# Mutating a minibinder against an ImmA/IrrE family metallo-endopeptidase

The target is an ImmA/IrrE family metallo-endopeptidase.

Target sequence: MEWILAMLLKTIRRYKTVDPFEVAKAKHILIRYLPLGETYGFYLKNARQQVIHINSDMEDYKRPFICSHELGHAILHPNANTPFLDKRTLISKGKIESQANAWSTAQILLLNHARLSEYETSQQLLRMNGIPLEMERFINSLPDRLF

Starting binder sequence: QSELEKKFEKQYDELKEKNEEDAEQFKGFYDNQYDDYKEEKGLEDVTDEDALKKIKEEFLKSYKKVLDAFVKSQ

The predicted pose of the binder on its target:
């Protein structure tokens, strides 16, 4: 967890933004929107071109988490064969998915300046910030200073 | 050439012997970070071999902890 947060903070400092869409643009990662049914998004690297796909049917406030998750793959696992993001992969305990989920949870909390003291529960914090409730398992692993 | 370069080449080779996918993930991360480092420092156009050796040495010193953590997470 610590090294993932360290990489996220380095990324924010380098591109001077916490917004995953702006980071992707600065890294020349294409973002495509298309209907994906029950799939939230996925990452592909074709030759040297990285592409983040986001389900065009997702509500706007949920899209930053999806973008951030696939951005985590683009930065941490650029060459990995990553699965589609959906309800099943949100609960995956596999290494690369857990790392992308930790990355995205941290990035969106920073983007929204989320403070734990402003919410009664971790679930309320996650819901109000467009983060899937399955990410509650990462909340206790985040340093208190994020909040 | 440097001790840090030899260290990470050995770690790559050890990963590859045990699991080629882990080695490919490490190589991808390493190359991605090195390219980003050169771009950040304005060094992407450097071609002098001695300068490139120095640039890689400075990259590895700066990123040693992150690279170590990545390998450990595999």

All structures and effects on binding described here are computed predictions, not measurements.

## 1. Mutant K7Y, Q25D, S73E

For binding to the target, the combination of K7Y, Q25D and S73E is predicted to be beneficial. On binder helix 3, S73 lies against target W3 and hydrogen-bonds to target Q99. The longer glutamate keeps both contacts and adds a hydrogen bond to W3. On helix 2, Q25 rests against target A80, whereas D25 only grazes target A80 and I96. Position 7, on helix 1, makes no lasting contact before or after.

Elsewhere, binder Q33 gains a hydrogen bond to the backbone of target I75, and the backbone of binder Q74 loses one to target K95. E73 is a plausible source of the gain, but the changes cannot be separated here. This mutant becomes the working design.

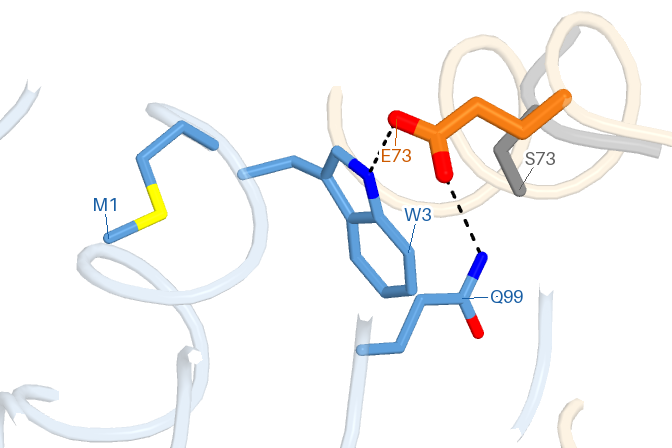
S73E beside target M1, W3 and Q99, with the old side chain in gray, the new one in orange and target residues in blue. Dashes in these pictures mark polar contacts in a single prediction; only those that persist from model to model count as bonds in the text.

## 2. Mutant L43A

The predicted outcome of L43A for engagement of the target is a large improvement. Position 43 sits in a binder loop, where neither leucine nor alanine keeps in touch with the target. The new contact is elsewhere, between binder Y63 and target M7. A smaller loop residue might let the helices settle differently, but the contacts do not explain a gain this large. L43A joins the working design.

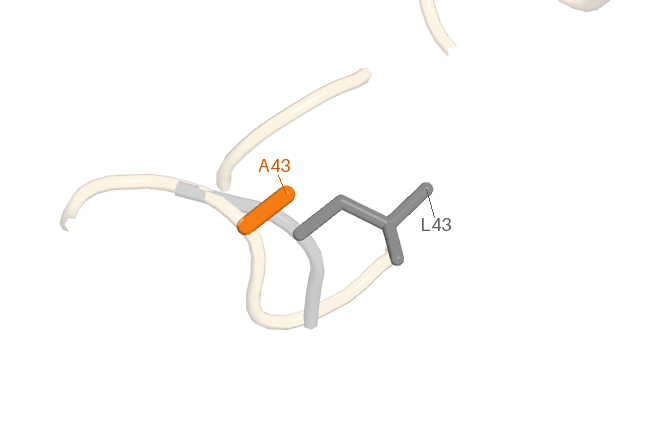
L43A in the binder, with no target residue near enough to be drawn.

## 3. Mutant Q33L, F70I, Q74I

The mutant carrying Q33L, F70I and Q74I is expected to associate far less readily than the working design. Binder Q33 touches target M7 and hydrogen-bonds to the target I75 backbone, binder F70 leans on target W3, and Q74, at the binder's C terminus, hydrogen-bonds to target K95. The mutant cannot be placed reliably, so its contacts are unknown. It gives up two amides and an aromatic ring, any of which could matter, and is set aside.

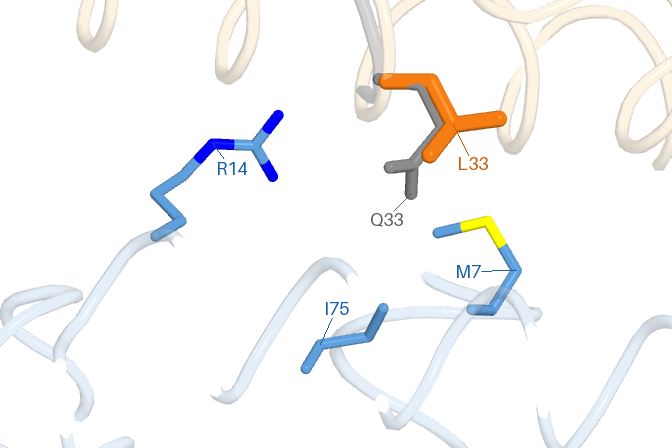
Q33L near target M7, R14 and I75, with the mutant laid onto the working design's pose.

## 4. Mutant Q33K, Y63W, Q74M

With Q33K, Y63W and Q74M, predicted binding is sharply down. Binder K33 preserves the glutamine's contacts and also lies against target I75. On helix 3, W63 still meets target M7 and K10 but lacks the tyrosine's hydrogen bond to target R14. Binder M74 touches target K95 without bonding to it.

Binder N32 also loses its hydrogen bonds to the target backbone at A74 and I75, and binder D36 no longer rests against target R14. The loss of polar contacts may be the cost, though no single change can be blamed. The working design stands.

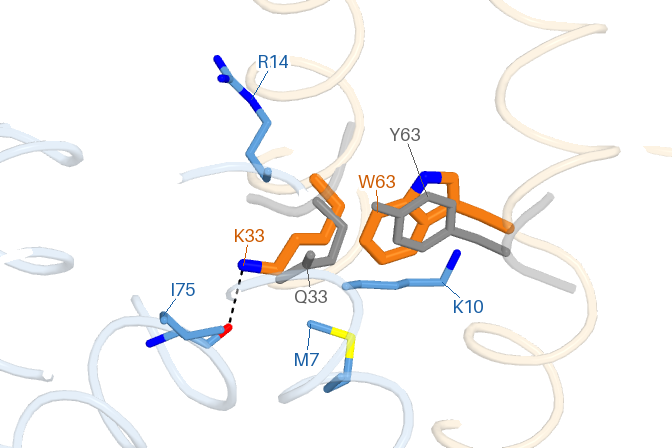
Y63W and Q33K with target M7, K10, R14 and I75.

## 5. Mutant D36G, Y63R, F70L

For binding, D36G, Y63R and F70L together are predicted to be strongly detrimental. No trustworthy complex emerges, so we can reason only from the old contacts. Glycine removes the salt bridge from binder D36 to target K27 and may loosen helix 2. Arginine at binder position 63 would bring positive charge toward target K10 and R14, while leucine at 70 offers target W3 no aromatic face. None is kept.

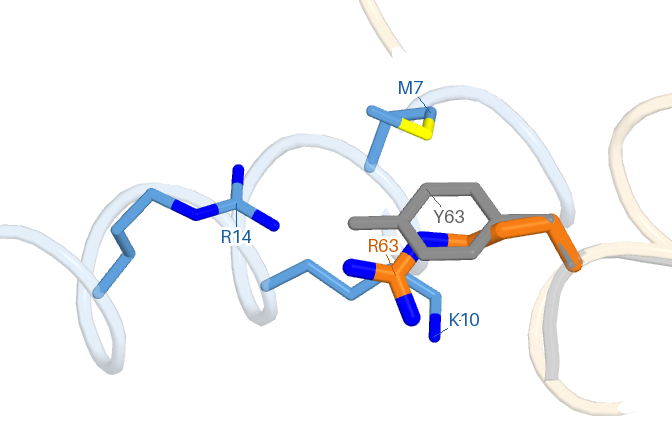
Y63R near target M7, K10 and R14, with the mutant superimposed on the working design's pose.

## 6. Mutant Q33D, A69K, F70A

The computed outcome of Q33D, A69K and F70A is a large loss of engagement, and the mutant's placement is uncertain. In the working design, A69 and F70 both give target W3 a nonpolar surface to lie against. Making one long and charged while truncating the other probably spoils that fit. Aspartate at binder position 33 also lacks the amide that can donate a hydrogen bond to the target I75 backbone. The changes are dropped.

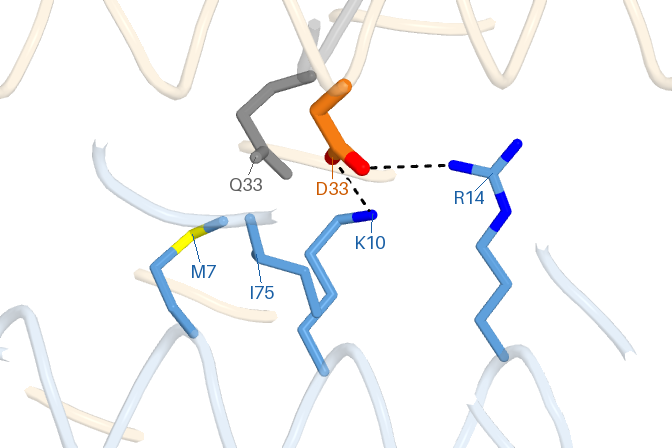
Q33D with target M7, K10, R14 and I75.

## 7. Mutant F29V

The F29V mutant is predicted to associate less readily than the working design. From binder helix 2, the phenylalanine spans a hydrophobic patch formed by target W3, M7 and L76, of which valine reaches only L76.

The surroundings rearrange. Binder D25, N32 and Q33 gain polar contacts with target K95, K27 and R14 respectively, while binder Q33 loses its bond to target I75, Y63 its contact with target M7, and E73 its bond to target Q99. The new interactions apparently cannot make up for the ring, so F29 stays.

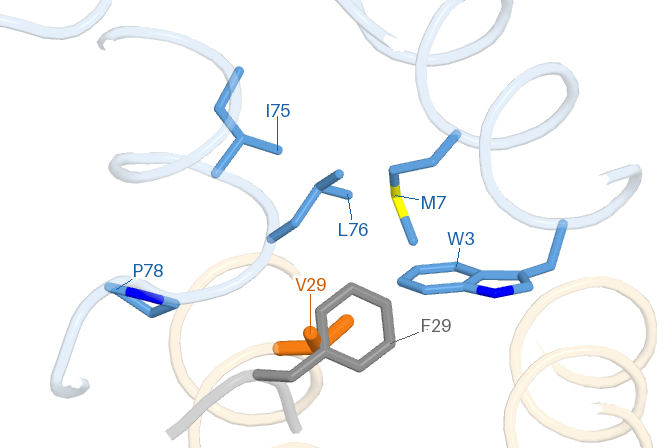
F29V among target W3, M7, I75, L76 and P78.

## 8. Mutant D36S, Y37H, A69P

For D36S, Y37H and A69P, the prediction is that binding falls steeply, and no dependable arrangement is found. Serine cannot reproduce the salt bridge between binder D36 and target K27. Proline at binder position 69 is likely to distort helix 3 just where it meets target W3. Binder Y37 only brushes target R14, although that does not rule out a role in the loss. The working design is unchanged.

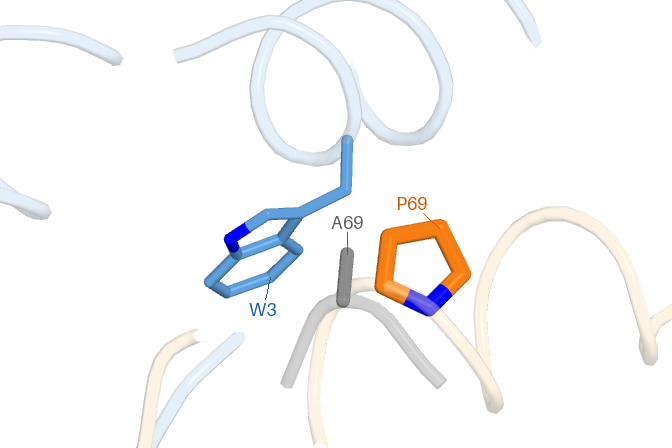
A69P next to target W3.

## 9. Mutant D22S, Y37R, F70K

Taken together, D22S, Y37R and F70K are highly detrimental to modelled binding. The mutant has no convincing position on the target, and each change has a possible cost. On helix 2, S22 lacks the charge with which D22 pairs with target K95, and R37 would put a like charge near target R14. On helix 3, K70 replaces a hydrophobic partner of target W3 with a flexible, charged one. None is carried forward.

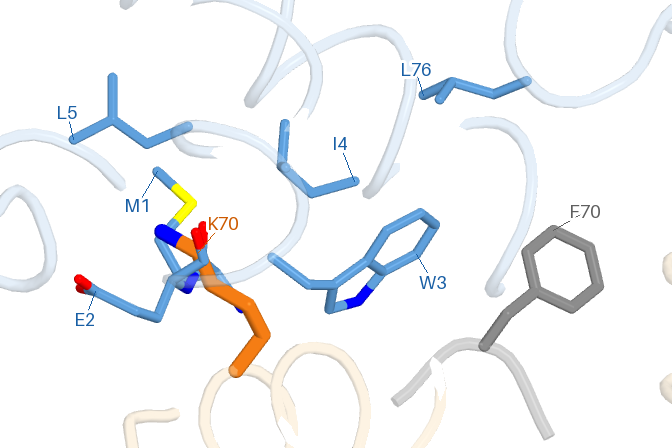
F70K near target M1, E2, W3, I4, L5 and L76, with the mutant laid onto the working design's pose.

## 10. Mutant D25Q

The predicted outcome of D25Q for engagement of the target is a loss. This restores the binder's original glutamine, which again rests against target A80, where aspartate only skims target A80 and I96. Closer contact does not explain a poorer result. Aspartate's charge may suit nearby target K95 in this arrangement, but that is only an inference. The working design keeps D25.

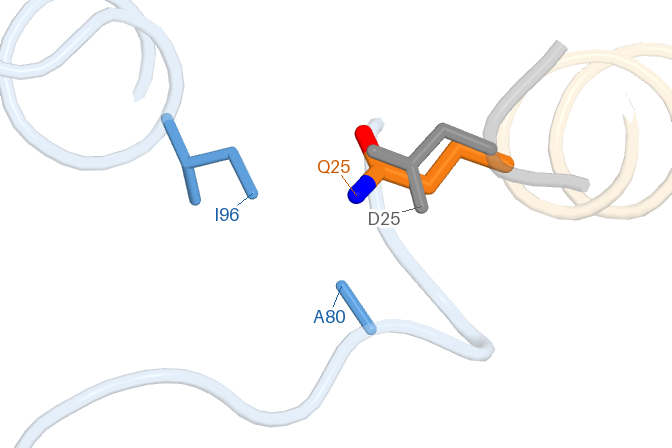
D25Q with target A80 and I96.

## 11. Mutant V66I

The V66I mutant is expected to associate about as readily as the working design. On binder helix 3, valine touches target M7, and the slightly larger isoleucine also reaches target A6 and K10. There seems to be room for either branched hydrophobic residue, but the broader contact brings no clear advantage. V66 is retained.

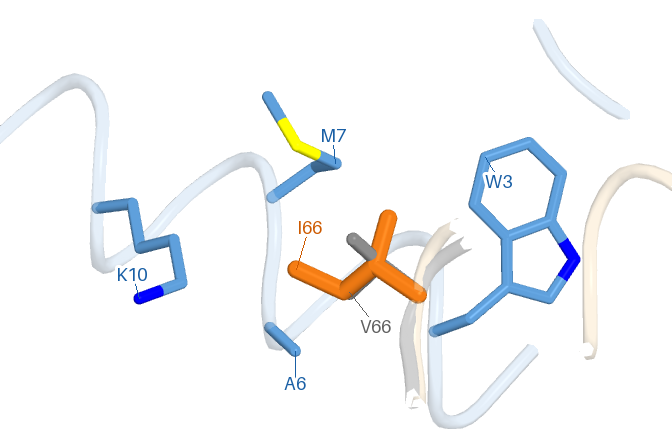
V66I facing target W3, A6, M7 and K10.

## 12. Mutant E73R

With E73R, computed binding is down by a wide margin. Arginine still lies against target W3, but the glutamate's hydrogen bonds to target W3 and Q99 disappear, as does the bond from binder Q33 to the target I75 backbone. A carboxylate can accept hydrogen bonds from indole and amide NH groups, whereas the arginine side chain is a donor and may also be repelled by target K95. This suggests that the site prefers an acceptor, and E73 stays.

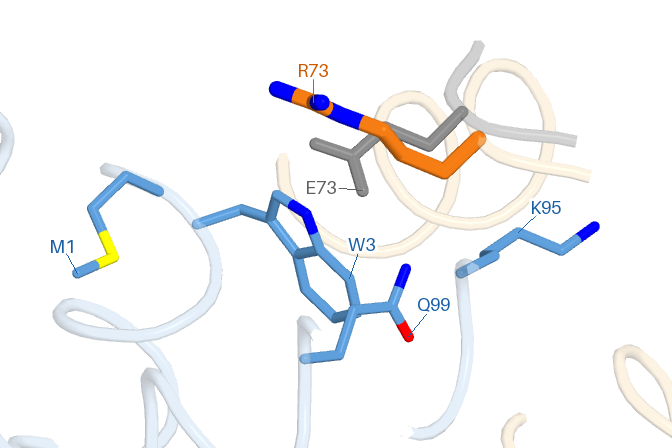
E73R with target M1, W3, K95 and Q99.

## 13. Mutant S62Q

For binding to the target, S62Q is predicted to be detrimental. At this position on binder helix 3, serine and glutamine both make only glancing contact with target K10, and nothing else is gained or lost. The contacts leave the decline unexplained. The working design keeps serine.

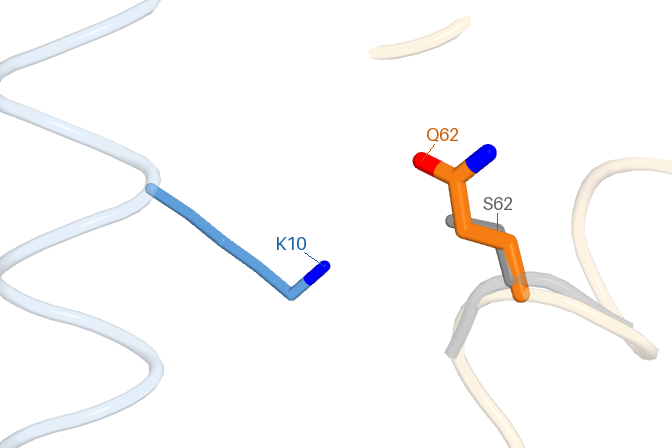
S62Q beside target K10.

## 14. Mutant F70G

The modelled outcome of F70G is a large loss of engagement. Removing the ring that meets target W3 is enough by itself to leave the binder without a reliable docking position. That supports an anchoring role for F70 and fits the earlier mutants that replaced it. Glycine also destabilizes helices, however, so some of the damage may be to binder helix 3 itself. F70 is retained.

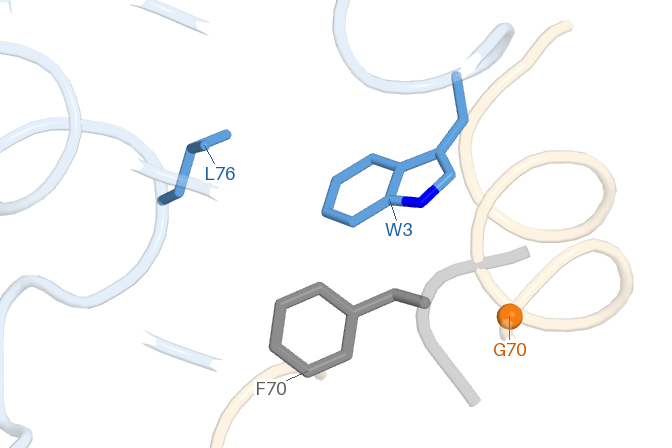
F70G near target W3 and L76, with the mutant superimposed on the working design's pose.

## 15. Mutant D22R, N32V, E73W

The mutant with D22R, N32V and E73W is predicted to associate much less readily than the working design. Reversing the charge at binder position 22 breaks the salt bridge to target K95. Binder V32 still touches target P78 but cannot bond to the target backbone at A74 and I75. Binder W73 stays against target W3 while losing the hydrogen bonds to it and to target Q99.

The binder backbone at 73 and 74 now bonds to target K95, replacing the bond from the Q74 side chain. This apparently does not compensate, and the mutant is set aside.

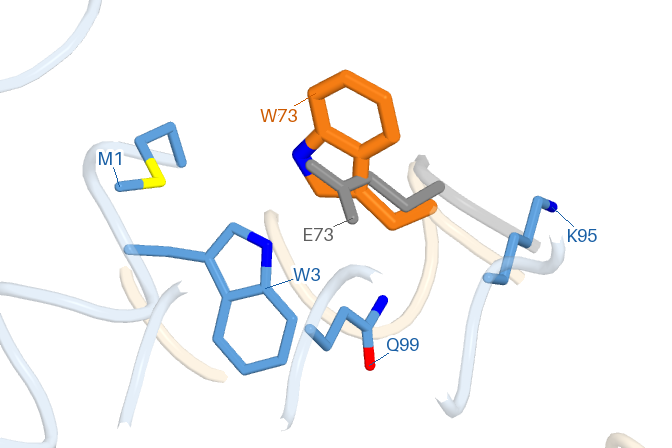
E73W with target M1, W3, K95 and Q99.

## 16. Mutant N32W, D36E, E73W

For N32W, D36E and E73W, predicted binding is far down, and the complex is too uncertain to read new contacts from. Tryptophan at binder position 32 may be too bulky where asparagine approaches target A74, I75 and P78, and at 73 it again removes the carboxylate. Binder E36 keeps the charge that pairs with target K27 but lengthens its reach. Their separate effects are unknown, and none is kept.

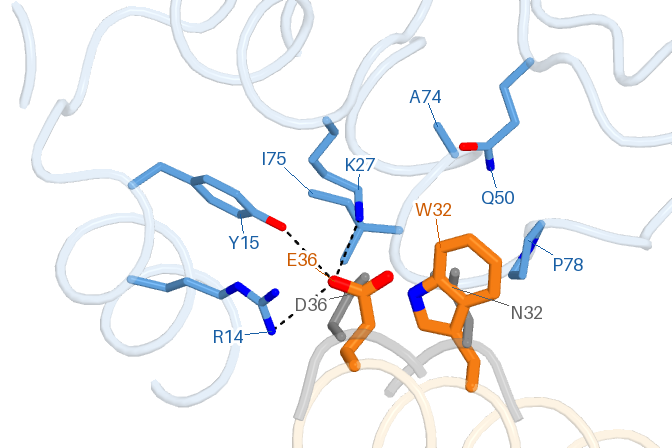
N32W and D36E with target R14, Y15, K27, Q50, A74, I75 and P78.

## 17. Mutant Y63F, V66A, F70L

The set Y63F, V66A and F70L is predicted to be severely detrimental to binding, with no well-defined complex. All three trim binder helix 3: F63 lacks the hydroxyl for bonding to target R14, A66 offers less surface to target M7, and L70 has no ring for target W3. The result resembles that of every other mutant lacking F70, although leucine's own effect is not isolated. The working design stands.

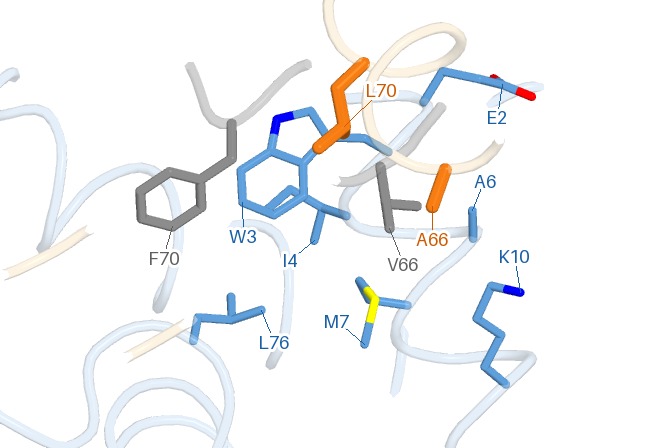
F70L and V66A near target W3, A6, M7, K10 and L76, with the mutant laid onto the working design's pose.

## 18. Mutant D25Q, Q33A, Y63F

The predicted outcome of D25Q, Q33A and Y63F for engagement of the target is an improvement. Where D25 hardly reaches the target, binder Q25 now lies against target H77 and hydrogen-bonds to it, to target Q99 and to the target L76 backbone. Binder A33 gives up the glutamine's contacts with target M7 and I75. Binder F63 stays against target M7 and K10, without the bond to target R14.

Binder E39 gains a hydrogen bond to target H28, and binder V66 reaches target A6 and K10. Meanwhile binder N32 loses its bonds to the target backbone, and binder D36 no longer rests on target R14.

D25Q alone is unfavorable in mutant 10, so context matters. Perhaps the smaller residues at 33 and 63 let the binder shift until Q25 finds new partners, but no one change can take the credit. All three are carried forward.

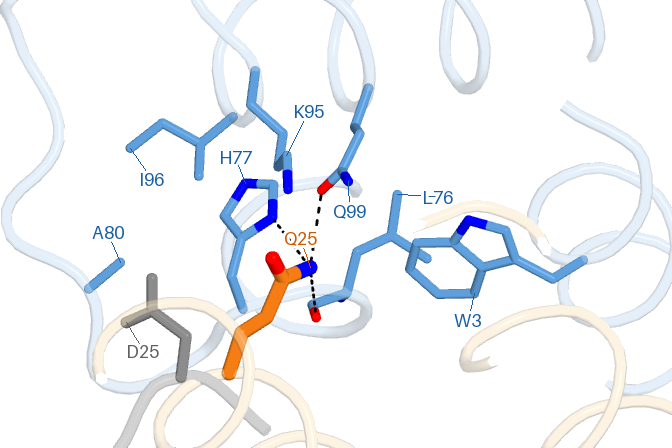
D25Q with target W3, L76, H77, A80, K95, I96 and Q99.

## The final design

Mutant 18 is the best design overall, with a confidently modelled interface and far better predicted binding than the start. It carries K7Y, Q33A, L43A, Y63F and S73E, with position 25 back at its original glutamine.

Final binder sequence: QSELEKYFEKQYDELKEKNEEDAEQFKGFYDNAYDDYKEEKGAEDVTDEDALKKIKEEFLKSFKKVLDAFVKEQ

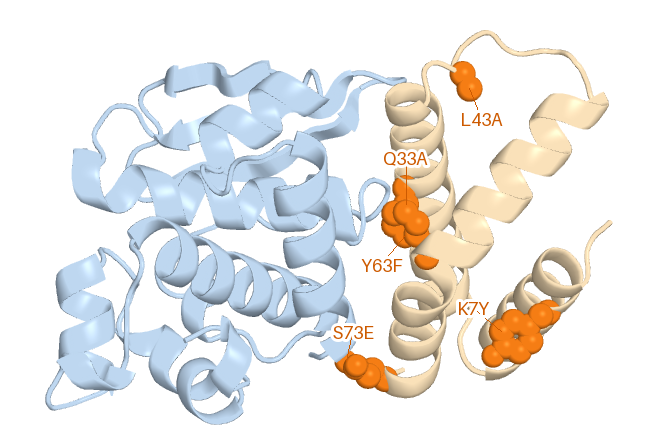
The whole final complex, with the target in pale blue, the binder in pale orange and side chains that differ from the start as orange spheres.

## What this target wants from a binder

The predictions favor a hydrophobic face on binder helices 2 and 3, centered on target W3 and M7. Single changes support phenylalanine at both 29 and 70. Around these sit a small A69, an aromatic residue at 63, and valine or isoleucine at 66.

At the rim they favor acidic binder residues: D22, D36 and E40 pair with target K95, K27 and R14 respectively. Binder position 73 appears to want an acceptor, and in the final design E73 bonds to the backbone of target M1, E2 and W3 despite the like charge of E2. Binder E39, S62 and Q74 add hydrogen bonds to target H28, K10 and K95. Binder Q25 is favored in company with A33 and F63, though not alone, and alanine is preferred to leucine at loop position 43 for reasons the contacts do not reveal.

The predictions argue against shrinking binder F29 or F70, or placing arginine at 73 or glutamine at 62. Removing the acids at 22 or 36, putting tryptophan at 32, 63 or 73, and putting lysine or proline at 69 also look unfavorable, though that evidence comes only from combined changes.